The target is a ribosomal L7Ae/L30e/S12e/Gadd45 family protein from Bacillota.

Target sequence: MNKLISNLHMCIKARKIVSGESLLFQIRNQKVFLVLLAKDMGLTSKKKIMDKCQTYQIPFYSPFHRQQLEEIFKKQIVAVGINDKNLAKKLIENIKEGSGVYEEKNETKS

Starting nanobody, numbered sequentially along the chain: QVQLVETGGGLVQPGGSLRLSCTASGFTFRNYGMTWYRQAPGKQRELVAVIEIGDTSGNYTDSVRGRFTISRDNTKNMVYLQMNSLKPEDTAVYYCNVQSKNSWGQGTQVTVSS

The predicted pose of the binder on its target:
Amino acid sequence: MNKLISNLHMCIKARKIVSGESLLFQIRNQKVFLVLLAKDMGLTSKKKIMDKCQTYQIPFYSPFHRQQLEEIFKKQIVAVGINDKNLAKKLIENIKEGSGVYEEKNETKS
Amino acid sequence: QVQLVETGGGLVQPGGSLRLSCTASGFTFRNYGMTWYRQAPGKQRELVAVIEIGDTSGNYTDSVRGRFTISRDNTKNMVYLQMNSLKPEDTAVYYCNVQSKNSWGQGTQVTVSS
């Protein structure tokens, strides 16, 4: 089971998701603690959101293609924000675990 | 401290090729997506290419798709941009950047002119 998807479903149930027109506003107001962007999102739109995240020091990652995000959220979506700090931290840990990267000691396989 | 050092720029004729390199330090490189940006004189900085965590292929802006290739080497903490079929409009300072961090290197100049 992918812990990332499971915890995203938890965020959805807890109503801790920001998307659509309010996303950039909530990023600017520091109500967002993590942003997920689709891997295959157009780079003009992606840059707009990435620039805001960098300005306000909000982490962002792209673990999913658009189709996967749409399956998880049950709507057309390319970008979402997590407006709960603890849930965002857990999701970030799941993203880093899912990429096969643990802390540096796990990187030295030999 | 996050440090990013771009190299490989230079003067090249239209149709030529260059390979840019970016050496990254001060963070756990494999945990982050990496990007290449460029900025031409008098223009806004443009996102050129992205390679995400765990990916071996990138995403590109339309003007470079099919000509540029982004790649990364997690064992050397490096990201690359192979630039083929260069055009005068590719003339810019090229920067690498680590996603989720607000750190920039000095960039490397690419000049394409006849």

All structures and binding outcomes here are computed predictions, not measurements.

## Step 1: R30T

Binder R30, in CDR1, only grazes target S99 and V101. The R30T variant is predicted to bind neither more strongly nor more weakly than the starting design, which remains the baseline. Threonine makes no steady contact, suggesting that arginine contributes little here.

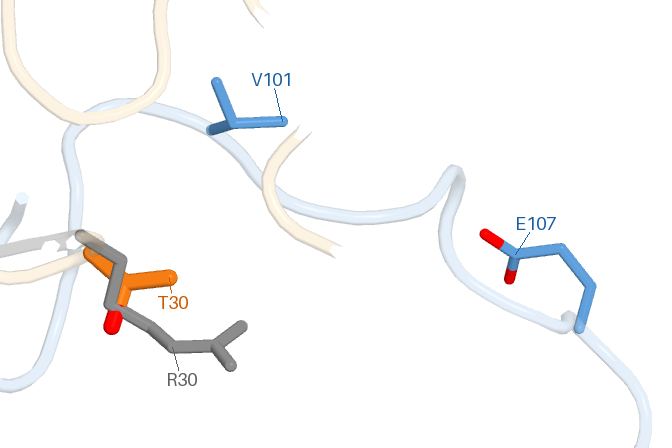
R30T near target V101 and E107, with the old side chain in gray, the new one in orange and target residues in blue. Dashes in these pictures mark polar contacts in a single prediction; the text goes by what most predictions agree on, which may be fewer bonds.

## Step 2: T35D

Binder T35, in CDR1, brushes target M50. In the T35D variant, predicted binding is about as strong as in the baseline. Aspartate stays just as marginal, and losses elsewhere, including binder E52's hydrogen bond to target S62, carry no evident cost.

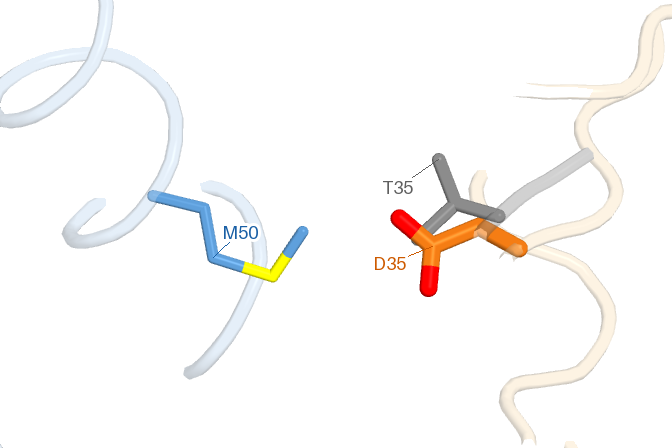
T35D beside target M50.

## Step 3: E52I

Binder E52, in CDR2, forms a salt bridge with target K46, and both touches and hydrogen-bonds to target S62. With E52I, predicted binding worsens sharply. The variant cannot be placed reliably on the target, probably because isoleucine offers neither a charge nor a hydrogen-bonding group.

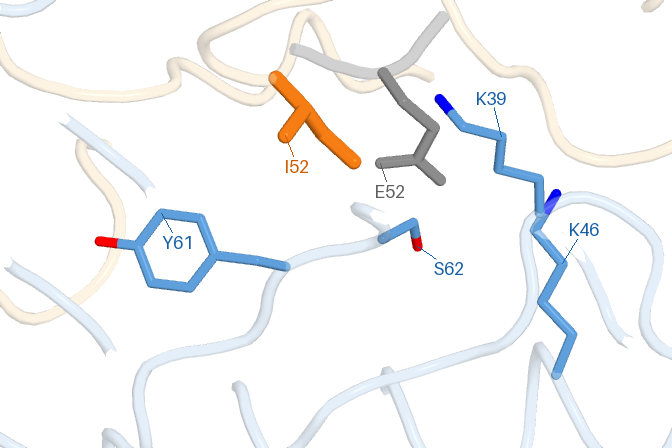
E52I among target K39, K46, Y61 and S62.

## Step 4: N59L

Binder N59, in CDR2, hydrogen-bonds to the backbone of target K39 and M41 and rests against target L43. Introducing N59L greatly decreases predicted affinity. No dependable binding arrangement emerges. Leucine is similar in size, so the likely problem is that its side chain cannot make those hydrogen bonds.

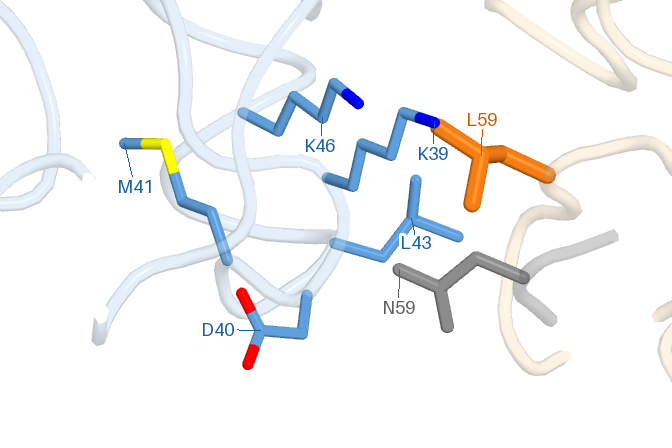
N59L with target K39, M41 and L43.

## Step 5: V50S

Binder V50, in CDR2, sits against target L43. V50S leaves the modelled hold on the target much looser. Serine only skims target L43 and K46, and binder E52 loses its hydrogen bond to target S62, although binder N102 now meets target Q54. A small polar group seems a poor partner for the target's leucine.

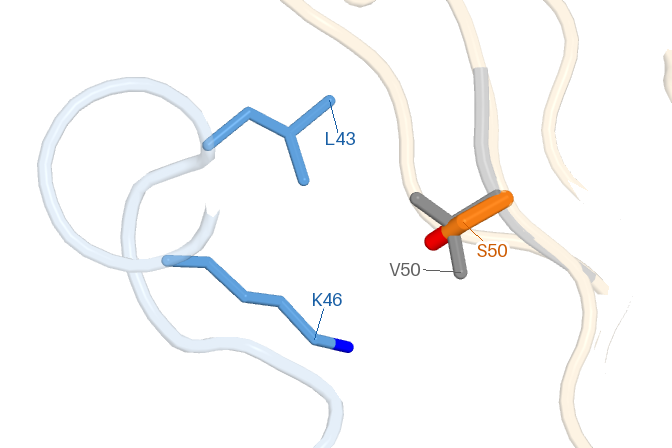
V50S beside target L43 and K46.

## Step 6: I53M

Binder I53, in CDR2, lies against target Y61 and S99. Predicted binding after I53M remains comparable, and the baseline is unchanged. Methionine keeps both contacts and reaches target I95, while binder R45 loses a backbone hydrogen bond to target K47. One hydrophobic side chain apparently stands in for another.

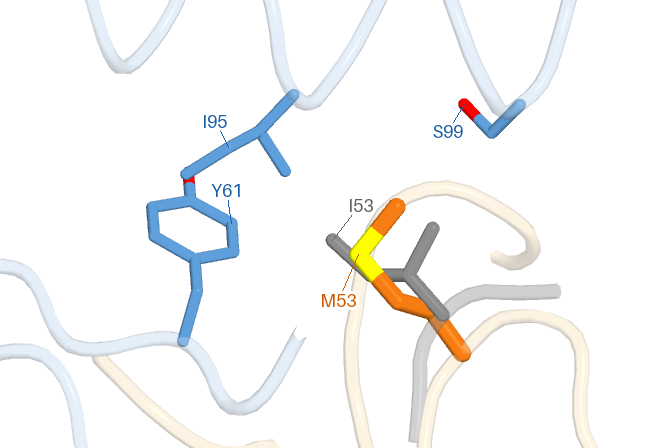
I53M with target Y61, I95 and S99.

## Step 7: N31Y

Binder N31, in CDR1, leans on target K96. The N31Y variant is predicted to be the stronger binder and becomes the baseline. Tyrosine keeps that contact, and binder I53 now touches the same lysine. The ring may offer more surface to the lysine's hydrocarbon stem. The cause is uncertain, since binder R45, D55 and N59 each give up a contact.

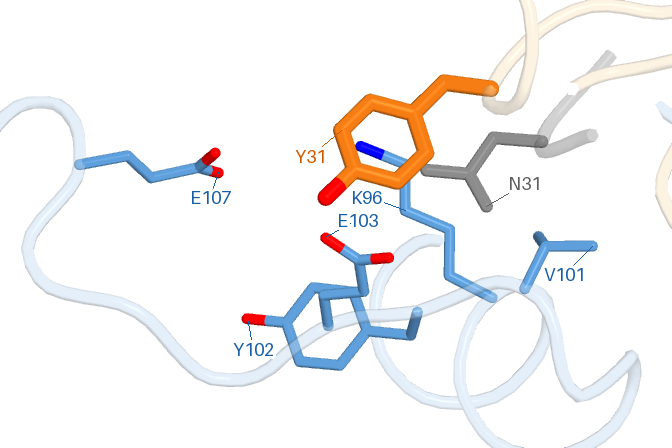
N31Y among target K96, V101, Y102 and E103.

## Step 8: R30P

Binder R30 now lightly touches target V101 and E103. In the R30P variant, computed binding is about as strong as in the baseline, so the swap is not kept. Proline settles against target V101, a contact that seems to add little.

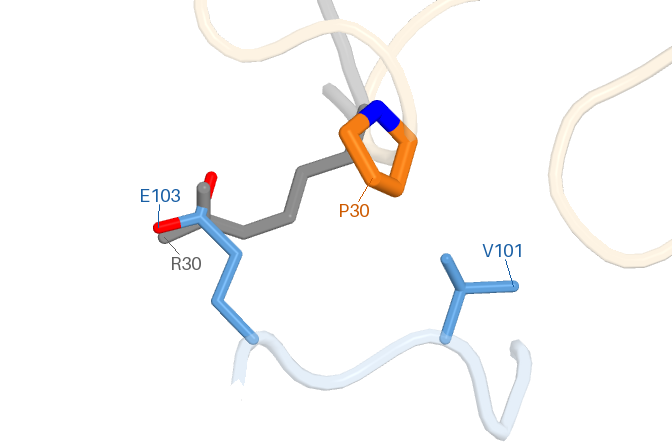
R30P near target V101 and E103.

## Step 9: E52Y

Binder E52 still pairs with target K46 and S62. With E52Y, predicted binding worsens greatly. The binder's placement becomes uncertain. Tyrosine can hydrogen-bond, but it is bulky and neutral, which points to a need for glutamate's charge, its shape or both.

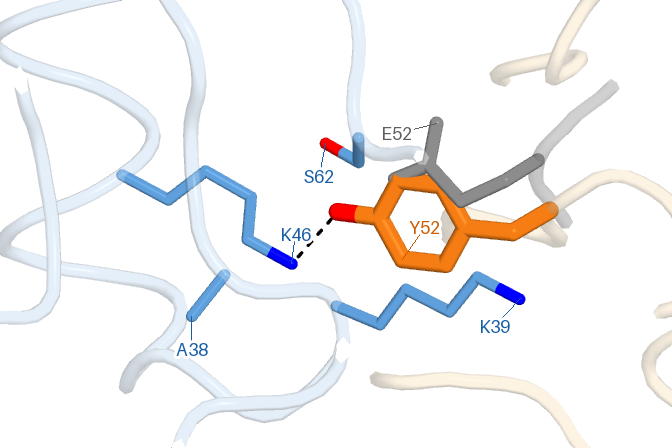
E52Y among target A38, K39, K46 and S62.

## Step 10: V98L

Binder V98, in CDR3, makes a backbone hydrogen bond to target Q54. Introducing V98L decreases predicted affinity. Leucine hardly reaches that glutamine, and binder K101 also loses its backbone bond to it. The larger side chain may shift the loop, at a cost that new packing on target K39, L43 and M50 does not repay.

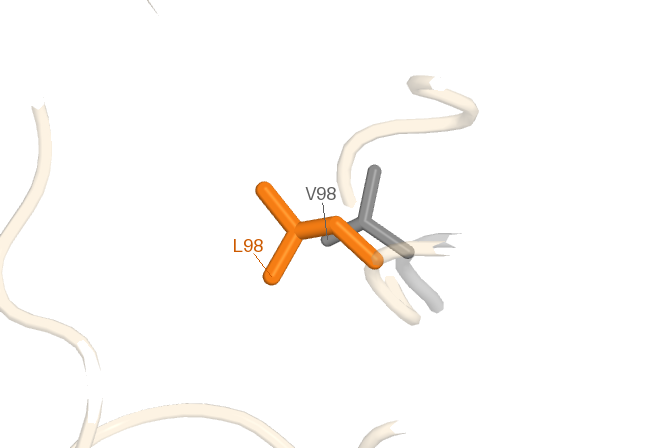
V98L, with no target residue close enough to be drawn.

## Step 11: R30Y

Binder R30 has only glancing contact with target V101 and E103. R30Y leaves the predicted hold far looser than the baseline's. Tyrosine meets target V101, as proline does without harm. Binder Y37 loses contact with target K47, while binder N59 regains target L43. The ring might disturb the overall fit, but these contacts do not explain so large a drop.

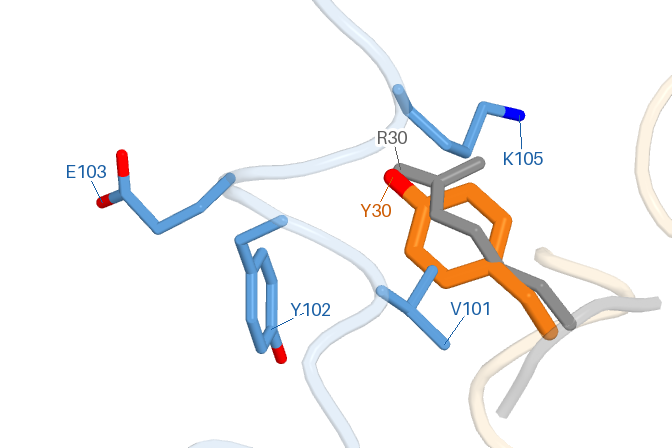
R30Y with target V101, Y102, E103 and K105.

## Step 12: N59L

In the N31Y baseline, binder N59 hydrogen-bonds to the backbone of target K39 and M41. Predicted binding after N59L deteriorates severely. Leucine rests on target K46 instead, and binder Y37, V50 and S100 lose interactions with target K47, L43 and F60, respectively. The asparagine's bonds probably help position the wider interface.

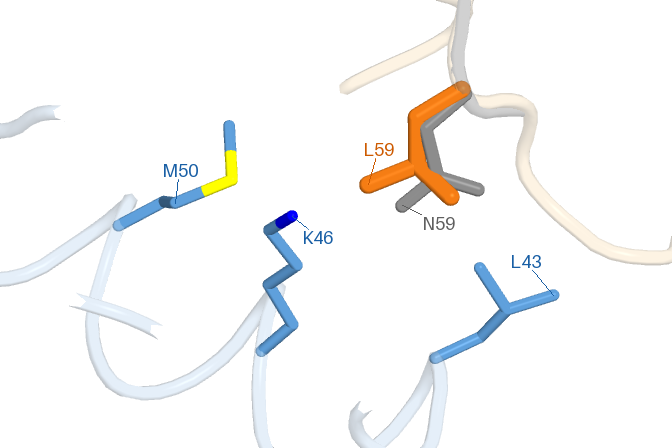
N59L near target L43, K46 and M50, with the old binder laid onto the new pose.

## Step 13: I53D

Binder I53 now nestles among target Y61, K96, S99 and V101. The I53D variant is predicted to be by far the weaker binder. It yields no trustworthy complex. Since methionine is tolerated, the likely penalty comes from putting a short, charged group where nonpolar packing is needed.

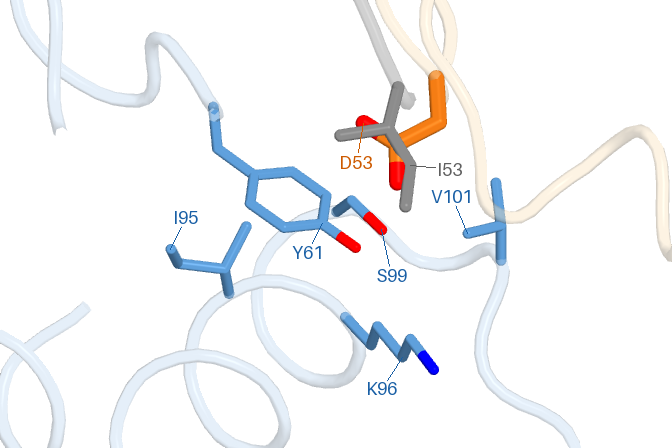
I53D laid onto the earlier design's pose, near target Y61, K96, S99 and V101.

## Step 14: S100N

Binder S100, in CDR3, touches target F60 and hydrogen-bonds to its backbone. In the S100N variant, predicted binding is stronger, making N31Y+S100N the baseline. Asparagine keeps both interactions and adds packing against target P59, while binder N59 regains target L43. The extra reach plausibly outweighs the loss of binder I53's contact with target K96 and binder N97's hydrogen bond to target Q54.

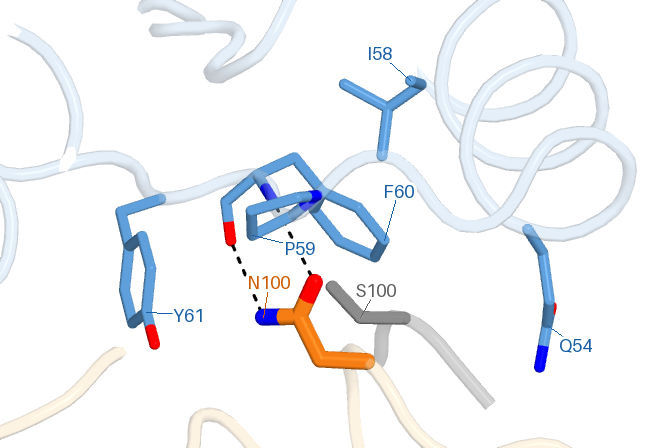
S100N with target Q54, P59 and F60.

## Step 15: K101S

Binder K101, in CDR3, now just brushes target Q54. With K101S, predicted binding worsens dramatically. Serine gains a backbone hydrogen bond to that glutamine, so the contacts do not account for the result.

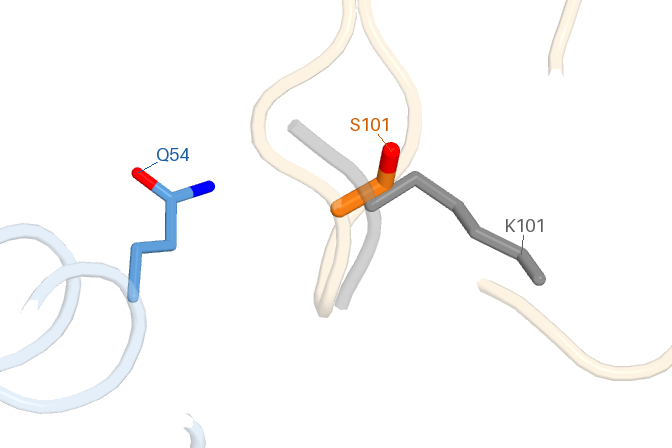
K101S beside target Q54.

## Step 16: Q99T

Binder Q99, in CDR3, lies against target F60. Introducing Q99T lowers computed affinity. Threonine still touches the phenylalanine, but its shorter, branched side chain may fit it less well.

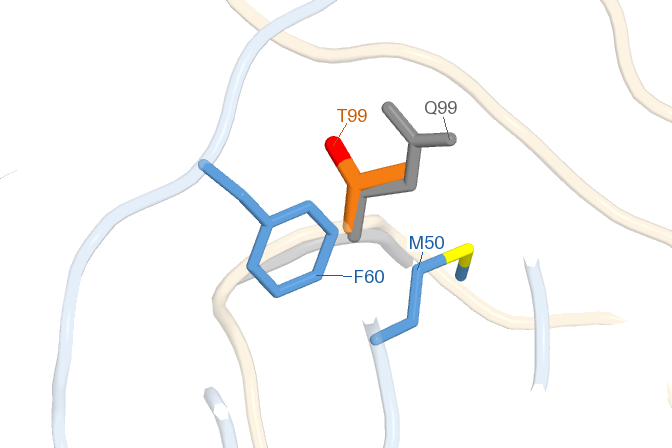
Q99T near target M50 and F60.

## Step 17: V50L

Binder V50 rests on target L43. V50L leaves the predicted grip much looser. Leucine contacts target K46 instead. Taken with the serine result, this suggests that the site needs valine's size and shape as well as a nonpolar surface.

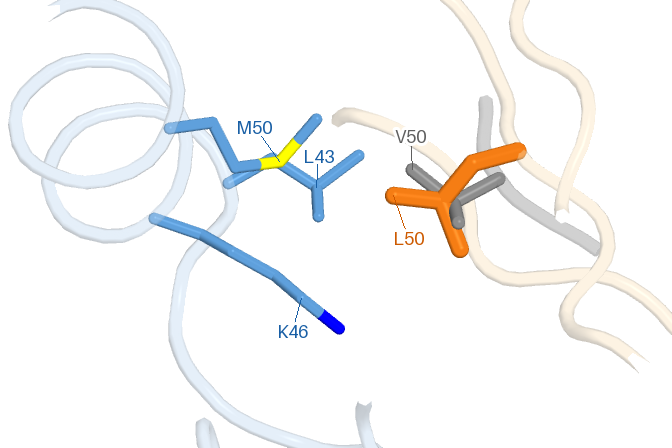
V50L among target L43, K46 and M50.

## Step 18: E52W

Binder E52 retains its salt bridge to target K46 and hydrogen bond to target S62. Predicted binding after E52W deteriorates steeply. No clear binding mode is found. Like isoleucine and tyrosine, tryptophan removes the negative charge, the most likely shared cause.

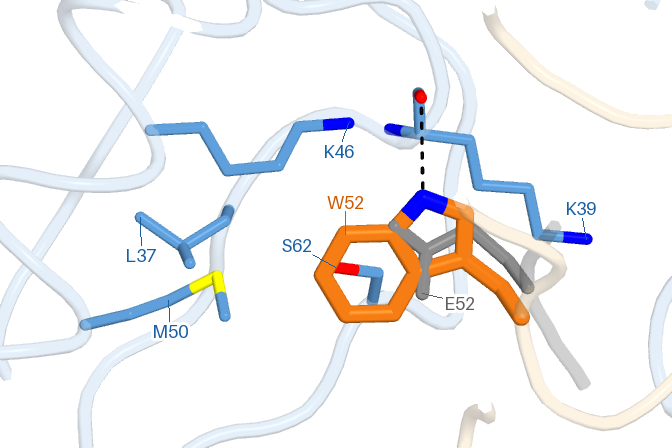
E52W among target K39, K46, M50 and S62.

## Step 19: Q99E

Binder Q99 contacts target F60 in the baseline. The Q99E variant is predicted to be neither stronger nor weaker, and is not kept. Glutamate preserves that contact and forms a salt bridge with target K46, which binder V50 now also touches. Its glutamine-like shape probably maintains the fit, while the cost of stripping water from the charge may cancel the bridge's benefit.

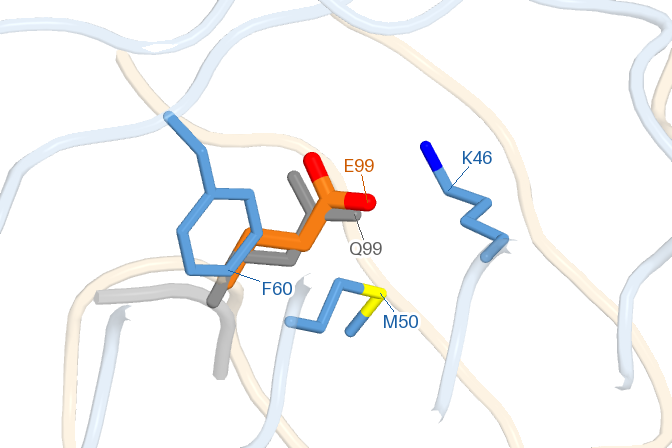
Q99E with target K46, M50 and F60.

## What the predictions favor

The best design is N31Y+S100N. It is predicted to bind far better than the start, with a confidently modelled interface.

Final sequence: QVQLVETGGGLVQPGGSLRLSCTASGFTFRYYGMTWYRQAPGKQRELVAVIEIGDTSGNYTDSVRGRFTISRDNTKNMVYLQMNSLKPEDTAVYYCNVQNKNSWGQGTQVTVSS

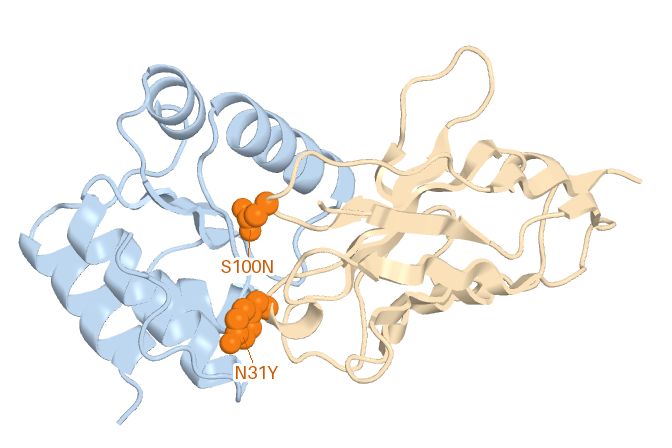
The final complex, with the target in pale blue, the binder in pale orange and the side chains changed by N31Y+S100N as orange spheres.

The predictions favor keeping the core of the binder's CDR2. Position 52 needs glutamate for target K46 and S62, and position 59 needs asparagine for the backbone of target K39 and M41. Position 50 favors a compact valine against target L43, and position 53 a hydrophobic isoleucine or methionine against target Y61 and S99. Around them, binder D55 pairs with target K39, and framework residues Y37, L47 and T61 together cover the target helix bearing L43, K47 and M50. These surrounding positions are not tested by any swap.

The predicted gains come from larger side chains that can still hydrogen-bond. In the final complex, binder Y31 lies against target V101 rather than K96 and bonds to the backbone of target Y102. Binder N100 covers target P59 and F60 and bonds to the latter's backbone. Binder position 99 accepts glutamine or glutamate against target F60.

In the binder, the predictions argue against replacing E52 or N59 with hydrophobic or aromatic residues, resizing V50, or putting aspartate at 53 or threonine at 99. They also disfavor R30Y, V98L and K101S: a side chain with little target contact is not necessarily free to change.